# Redesigning a nanobody against an ATP synthase delta/epsilon protein

The target is the ATP synthase F1 complex delta/epsilon subunit N-terminal domain-containing protein from Candidatus Levybacteria.

Target sequence: MKPKLNSRTISVVIKNKDGVVFEGDAKALTSINEKGIFDVLPLHENFVSVVRDFIRIHKANGTSQDIKIGEGVIKVIQNKVNVYVGFRA

Starting nanobody, numbered sequentially along the chain: QVQLQESGGGLVQAGGSLRLSCAASRSLSSNSFMNWYRQPPGMQRELVATIISGDRTFYADSVKGRFTISRDRARNTVYLQMNSLKPEDTGVYYCNARDYDEDSYDAEQYWGQGTQVTVSS

Predicted complex (target, then binder):
Amino acid sequence: MKPKLNSRTISVVIKNKDGVVFEGDAKALTSINEKGIFDVLPLHENFVSVVRDFIRIHKANGTSQDIKIGEGVIKVIQNKVNVYVGFRA
Amino acid sequence: QVQLQESGGGLVQAGGSLRLSCAASRSLSSNSFMNWYRQPPGMQRELVATIISGDRTFYADSVKGRFTISRDRARNTVYLQMNSLKPEDTGVYYCNARDYDEDSYDAEQYWGQGTQVTVSS
Repeated sequence: MKPKLNSRTISVVIKNKDGVVFEGDAKALTSINEKGIFDVLPLHENFVSVVRDFIRIHKANGTSQDIKIGEGVIKVIQNKVNVYVGFRA
Repeated sequence: QVQLQESGGGLVQAGGSLRLSCAASRSLSSNSFMNWYRQPPGMQRELVATIISGDRTFYADSVKGRFTISRDRARNTVYLQMNSLKPEDTGVYYCNARDYDEDSYDAEQYWGQGTQVTVSS
């Protein structure tokens, strides 16, 4: 039996040096790293990666929000996703 | 299941242009990404261009200013206009769709079979 919808969310925080750019729950997150486009779903394994260009937040209501970024780093621990953006390497 | 079919590849001289097309067998959700990847000879496949919702586009640094991705939703087709081609653009170009519907949080991915692009000096 698959988990219910509420148990299948990730907690997303996106920050730059000036503060929080986005904070909220999501069904999934999509971005780009050196290997291409990747997704972070609930129960994703722990991981750290570069992100660039955009972050798509897949909302609970079935819509998406696309946030334009430069470069950044994403850190996924359990269902907590922290992204630090605003670097131009 | 969605099938993607690329066309428009071929042999072209450096400095020339090609337009690739990728036709999908049915419509994809409004949240779908359409992407072009390429695989140069002896190398790993790399992302070239992405078109997302609102027809916002993103490009690998190596192709910015020369390549343009676009989409015709009525024809279920995505295009890659490739201008000012260089020998290093040689490779097999693959169309990729990442389709997100409202009941699925894991993208369904579809890949075309690829179309060869060869740029001679």

All structures and binding changes here were predicted by computation, and none was measured.

## N31Y/N35I

In the binder's CDR1, Asn31 made a backbone hydrogen bond to target Arg56, and Asn35 grazed target Ile37. With N31Y/N35I, the predicted hold on the target loosened. No reliable pose emerged, and either replacement could have been responsible.

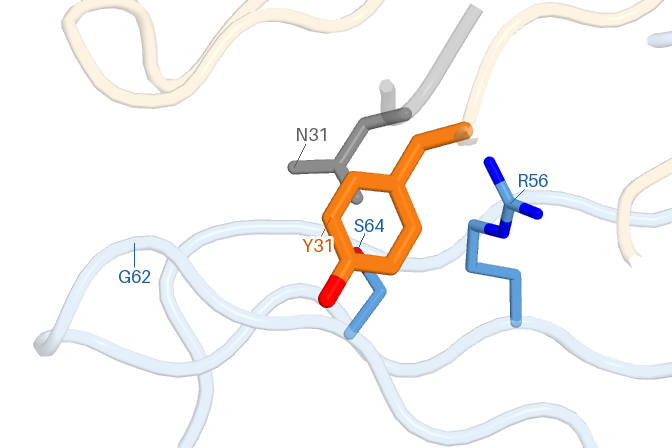
N31Y near target Arg56, Gly62 and Ser64, with the old side chain gray, the new one orange and target residues blue. These views use one predicted model apiece and draw its polar contacts as dashes; the description keeps to bonds found in a majority of the models.

## T50L/S53Y

In CDR2, Thr50 rested against target Ile37, while Ser53 hydrogen-bonded to target Arg56 and Asp66. The modelled interface after T50L/S53Y was plausibly less stable, and its geometry uncertain. Tyrosine may be too long to reproduce serine's bonds, though leucine could also have crowded the site.

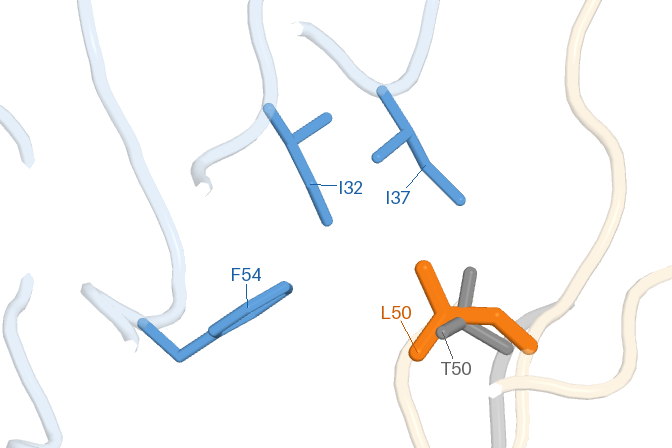
T50L with target Ile32, Ile37 and Phe54.

## Y105Q

Tyr105 in CDR3 lay against target Lys27. With Y105Q engineered in, the target was expected to find the binder a looser partner. The pose was unresolved, but an aromatic ring probably covers lysine's hydrocarbon stretch better than glutamine can.

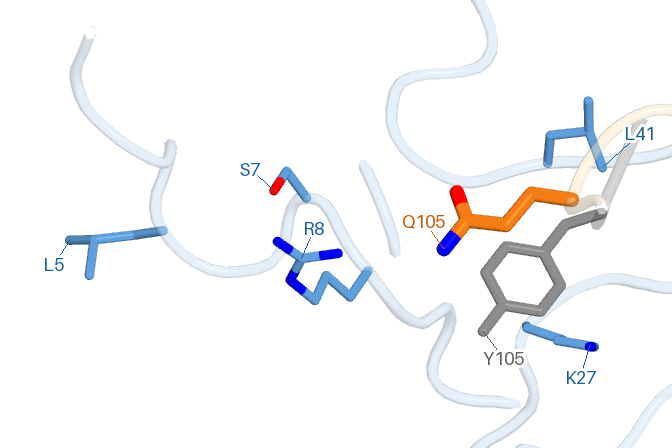
Y105Q with target Leu5, Ser7, Arg8, Lys27 and Leu41.

## S32R

Ser32 in CDR1 had no steady contact with the target. Per the model, S32R probably impaired recognition. The variant could not be placed confidently, and the contacts offer no explanation.

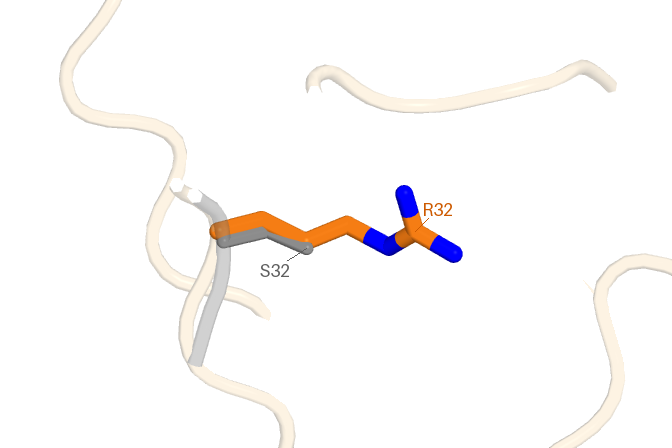
S32R, with no target residue close enough to draw.

## R56H/A107L

The binder's own Arg56, in CDR2, brushed target Asp66, and Ala107 in CDR3 brushed target Asp39. The binder with R56H/A107L was predicted to underperform the best design so far, still the starting sequence. Bulky leucine might sit poorly beside a carboxylate, but without a dependable pose or separate tests, that is a guess.

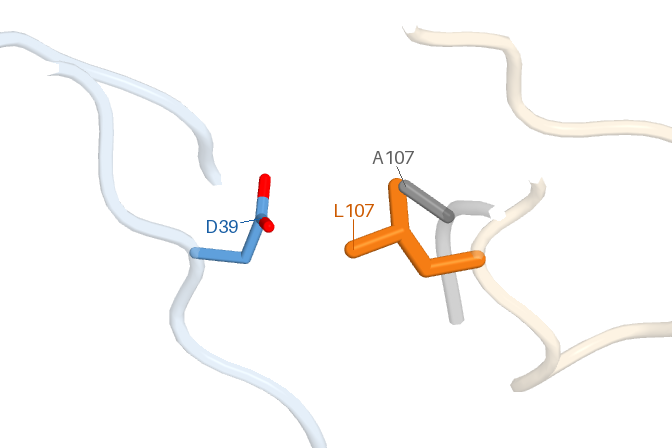
A107L beside target Asp39.

## N31D/R56V

This trial revisited Asn31, with its backbone bond to target Arg56, and binder Arg56, at the edge of target Asp66. Predicted binding after N31D/R56V remained comparable, and the pair was not kept. Asp31 preserved the backbone bond, while Val56 made no steady contact. Apparently neither original side chain was essential.

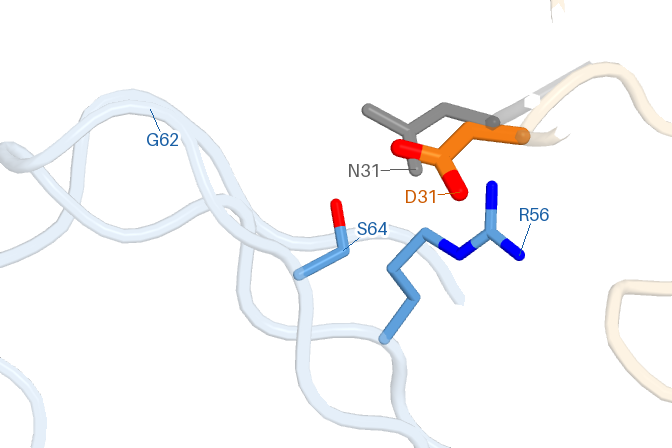
N31D with target Arg56, Gly62 and Ser64.

## Y100F

Tyr100 in CDR3 hydrogen-bonded to target Thr30 and Asp39 and packed against Asp39 and His58. With Y100F, the binder's computed hold loosened, and no clear pose remained. Phenylalanine lacks only the hydroxyl, so that group's hydrogen bonds likely helped anchor the loop.

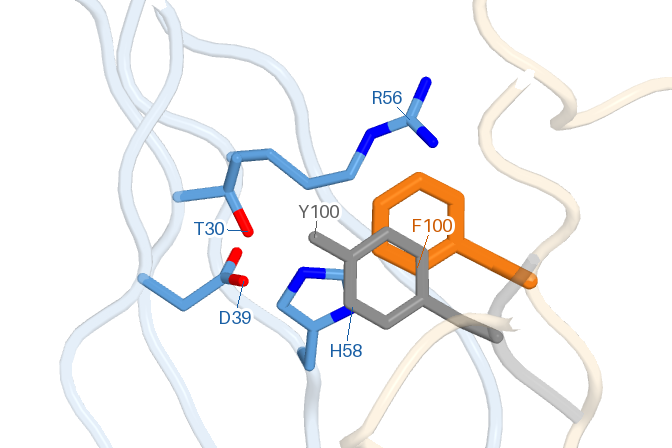
Y100F among target Thr30, Asp39, Arg56 and His58.

## I52V

Ile52 in CDR2 nestled against target Phe54 and Asp66. After I52V, the predicted interface was plausibly less stable. The binding geometry was uncertain, but valine is one carbon smaller and may have left a gap beside the Phe54 ring.

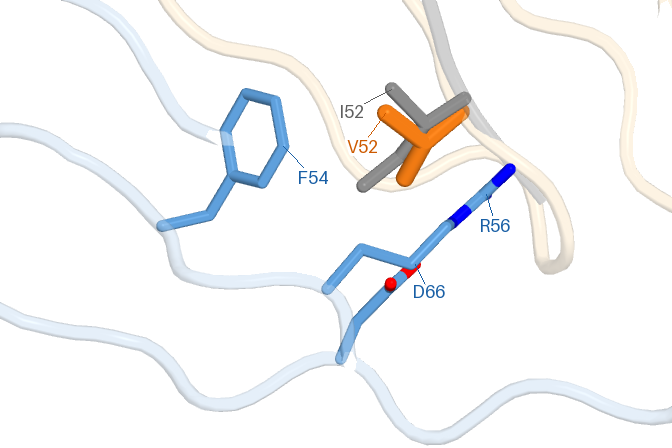
I52V with target Phe54, Arg56 and Asp66.

## S104R

Ser104 in CDR3 made no lasting contact with the target. The model suggested that the target would find a binder carrying S104R a tighter partner, and this became the best design so far. Arg104 made no lasting contact either, leaving the gain unexplained.

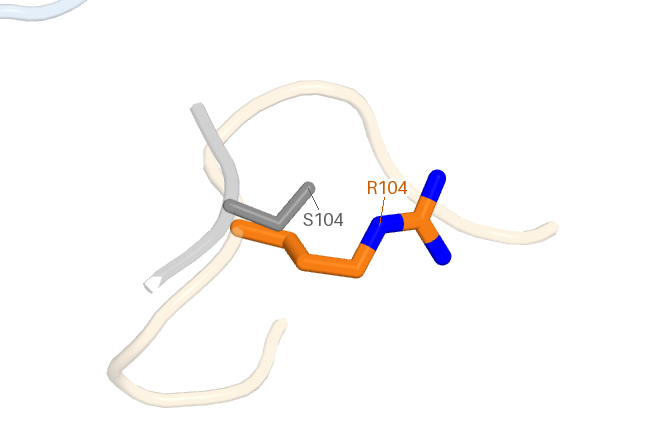
S104R, with no target residue within drawing range.

## N31Y/A107G

On the S104R background, this trial changed Asn31, backbone-bonded to target Arg56, and Ala107, just touching target Asp39. Per the model, N31Y/A107G probably impaired recognition severely. No trustworthy pose was found. Tyrosine may have crowded CDR1, or glycine may have made CDR3 too flexible.

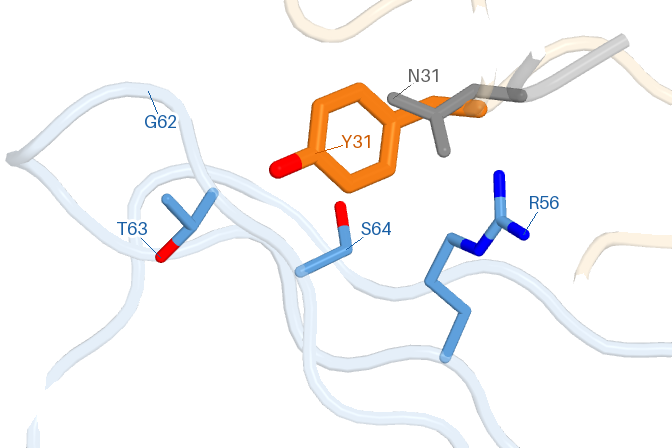
N31Y with target Arg56, Gly62, Thr63 and Ser64.

## S53Y/Y105M

Binder Ser53 bonded to target Arg56 and Asp66, and binder Tyr105 leaned on target Lys27. The binder with S53Y/Y105M was predicted to fall far short of the best design so far and had no settled pose. Both positions had featured in earlier losses, consistent with a need for a small polar group at 53 and a ring at 105, though their effects cannot be separated here.

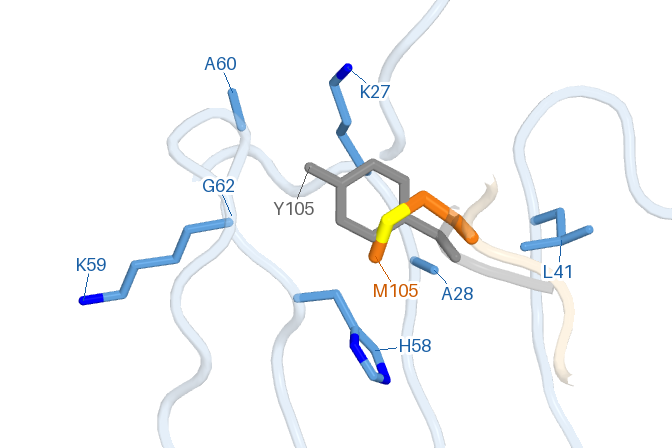
Y105M with target Lys27, Ala28, Leu41, His58, Lys59, Ala60 and Gly62.

## E102P/D106G

In CDR3, Glu102 had no steady target contact, and Asp106 skimmed target Leu41. Predicted binding after E102P/D106G improved, and both replacements joined S104R.

Pro102 made a backbone hydrogen bond to target Lys27, while Gly106 still only skimmed Leu41. Binder Tyr105 gained a hydrogen bond to the backbone of target Arg8 and packing against target Pro42. Proline restricts a backbone and glycine permits unusual turns, so together they may have reshaped the loop. Removing Asp106, which lay near target Asp39 in the starting model, may also have eased charge repulsion.

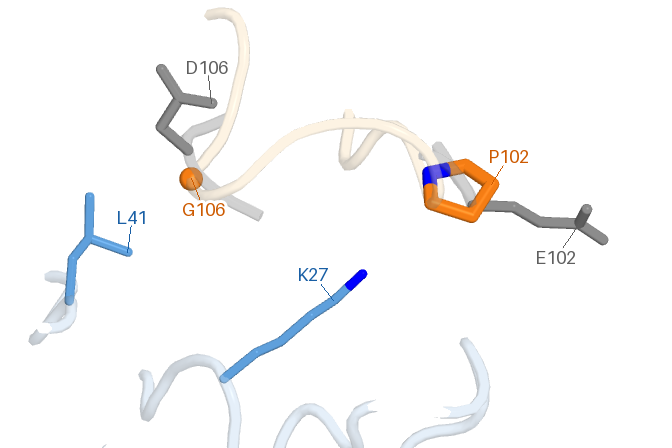
E102P/D106G with target Lys27 and Leu41.

## N31Y/G106N

Binder Asn31 still made its backbone bond to target Arg56, and the new Gly106 lightly touched target Leu41. With N31Y/G106N, the modelled hold loosened sharply, leaving no convincing pose. Every variant containing Tyr31 had now lost ground, which casts suspicion on its bulk, but it was never tested alone. Asparagine could also have disturbed the CDR3 turn.

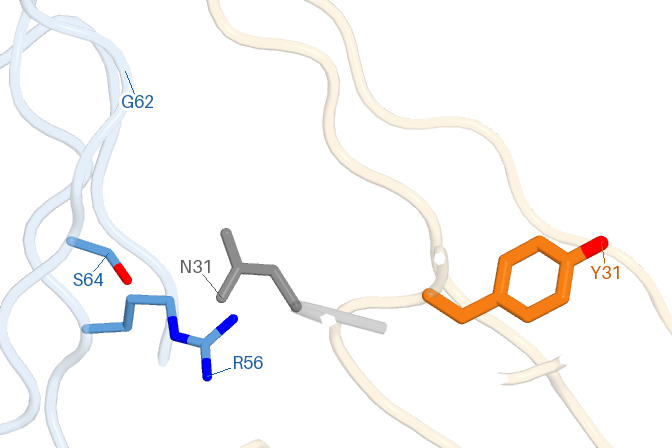
N31Y laid onto the earlier design's pose, with target Arg56, Gly62 and Ser64.

## F33I/R56L

Phe33 in CDR1 packed against target Thr30, Ile37, Phe54 and Arg56. Binder Arg56 by now formed a salt bridge with target Asp66. After F33I/R56L, the computed interface was plausibly much more stable, and both replacements were carried forward.

Ile33 retained the contacts with target Phe54 and Arg56, Leu56 just reached target Lys68, and binder Arg104 gained a backbone hydrogen bond to target Lys27. A smaller residue at 33 may have let the binder settle better, although neither replacement can take sole credit. The salt bridge seemed dispensable, perhaps because exposed charges are already well solvated by water.

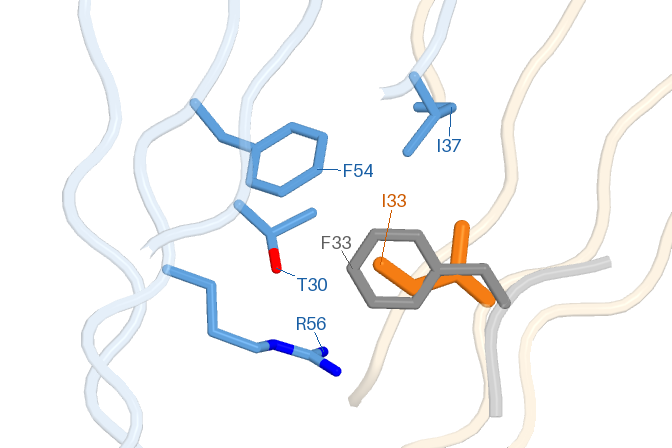
F33I among target Thr30, Ile37, Phe54 and Arg56.

## D101F

Asp101 in CDR3 made only glancing contact with target Lys27. With D101F built in, the target was predicted to find the binder a tighter partner, so the replacement stayed. Phe101 touched Lys27 just as lightly, so the contacts do not explain the gain. An effect on the loop's shape is one possibility.

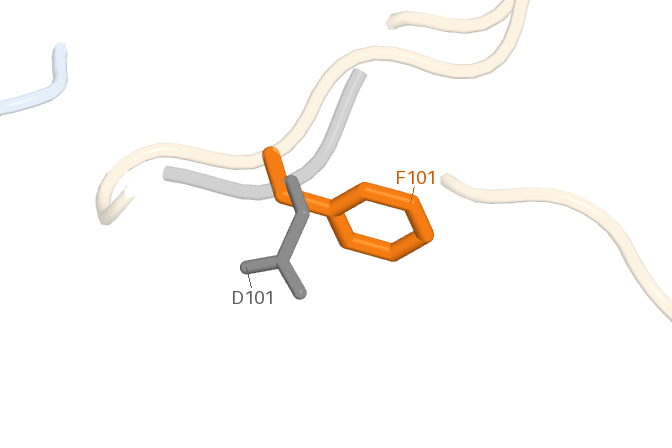
D101F, with no target residue near enough to show.

## Y100F/F101W

Binder Tyr100 still bonded to target Thr30 and Asp39 and packed against Asp39 and His58, while Phe101 grazed target Lys27. Per the model, Y100F/F101W probably impaired recognition greatly, and the pair was dropped.

Phe100 kept only the His58 contact, and Trp101 had no steady partner. Binder Arg104 lost its bond to target Lys27, and Tyr105 lost its packing on target Pro42. Since Y100F had also hurt alone, the missing hydroxyl likely contributed, though tryptophan may have added to the disruption.

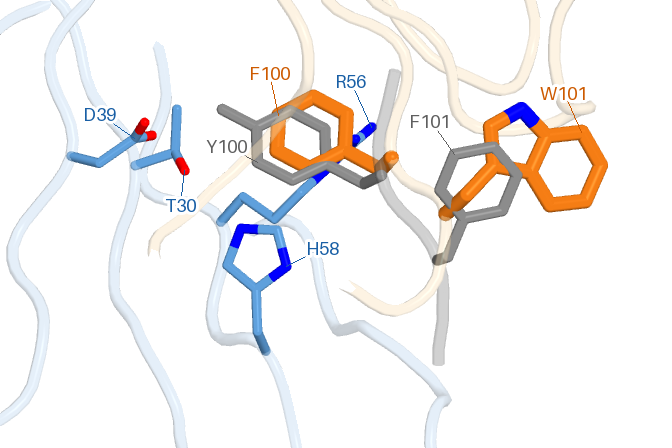
Y100F/F101W with target Thr30, Asp39, Arg56 and His58.

## The best design and what this target wants

The best design carried F33I/R56L/D101F/E102P/S104R/D106G. It had a confidently modelled interface and was predicted to bind far better than the starting nanobody.

Final sequence: QVQLQESGGGLVQAGGSLRLSCAASRSLSSNSIMNWYRQPPGMQRELVATIISGDLTFYADSVKGRFTISRDRARNTVYLQMNSLKPEDTGVYYCNARDYFPDRYGAEQYWGQGTQVTVSS

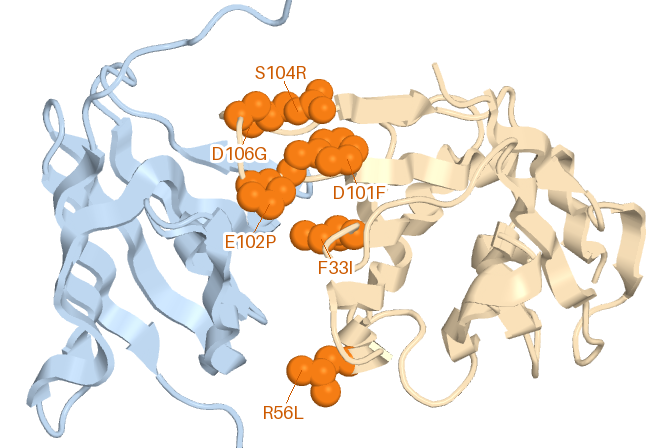
The final complex, with the target pale blue, the binder pale orange and side chains that differ from the start as orange spheres.

The predictions favor nonpolar cover for the target's strand residues Ile32, Ile37 and Phe54. Binder Leu47 covered the first two, with Asn35 and Tyr37 also meeting Ile37, while Ile33, Ile52 and Phe58 gathered around Phe54. Beside this patch, they favor well-placed polar groups: binder Tyr100 bonding to target Thr30 and Asp39, Arg98 pairing with Asp39, and Ser53 and the backbone at 31 bonding to target Arg56.

In CDR3, the models favor Pro102 with Gly106, plus Phe101 and Arg104 for less clear reasons. The final loop held target Lys27 through backbone bonds from 102 and 104, while aromatic Tyr105 reached target Arg8, Lys27, Leu41 and Pro42. Binder position 56 did not appear to need a charge.

The clearest predicted changes to avoid are removing the hydroxyl at 100, shortening Ile52, swapping Tyr105 for glutamine and placing arginine at 32. Tyrosine at 31 or 53 also looks unfavorable, although that evidence comes only from paired replacements.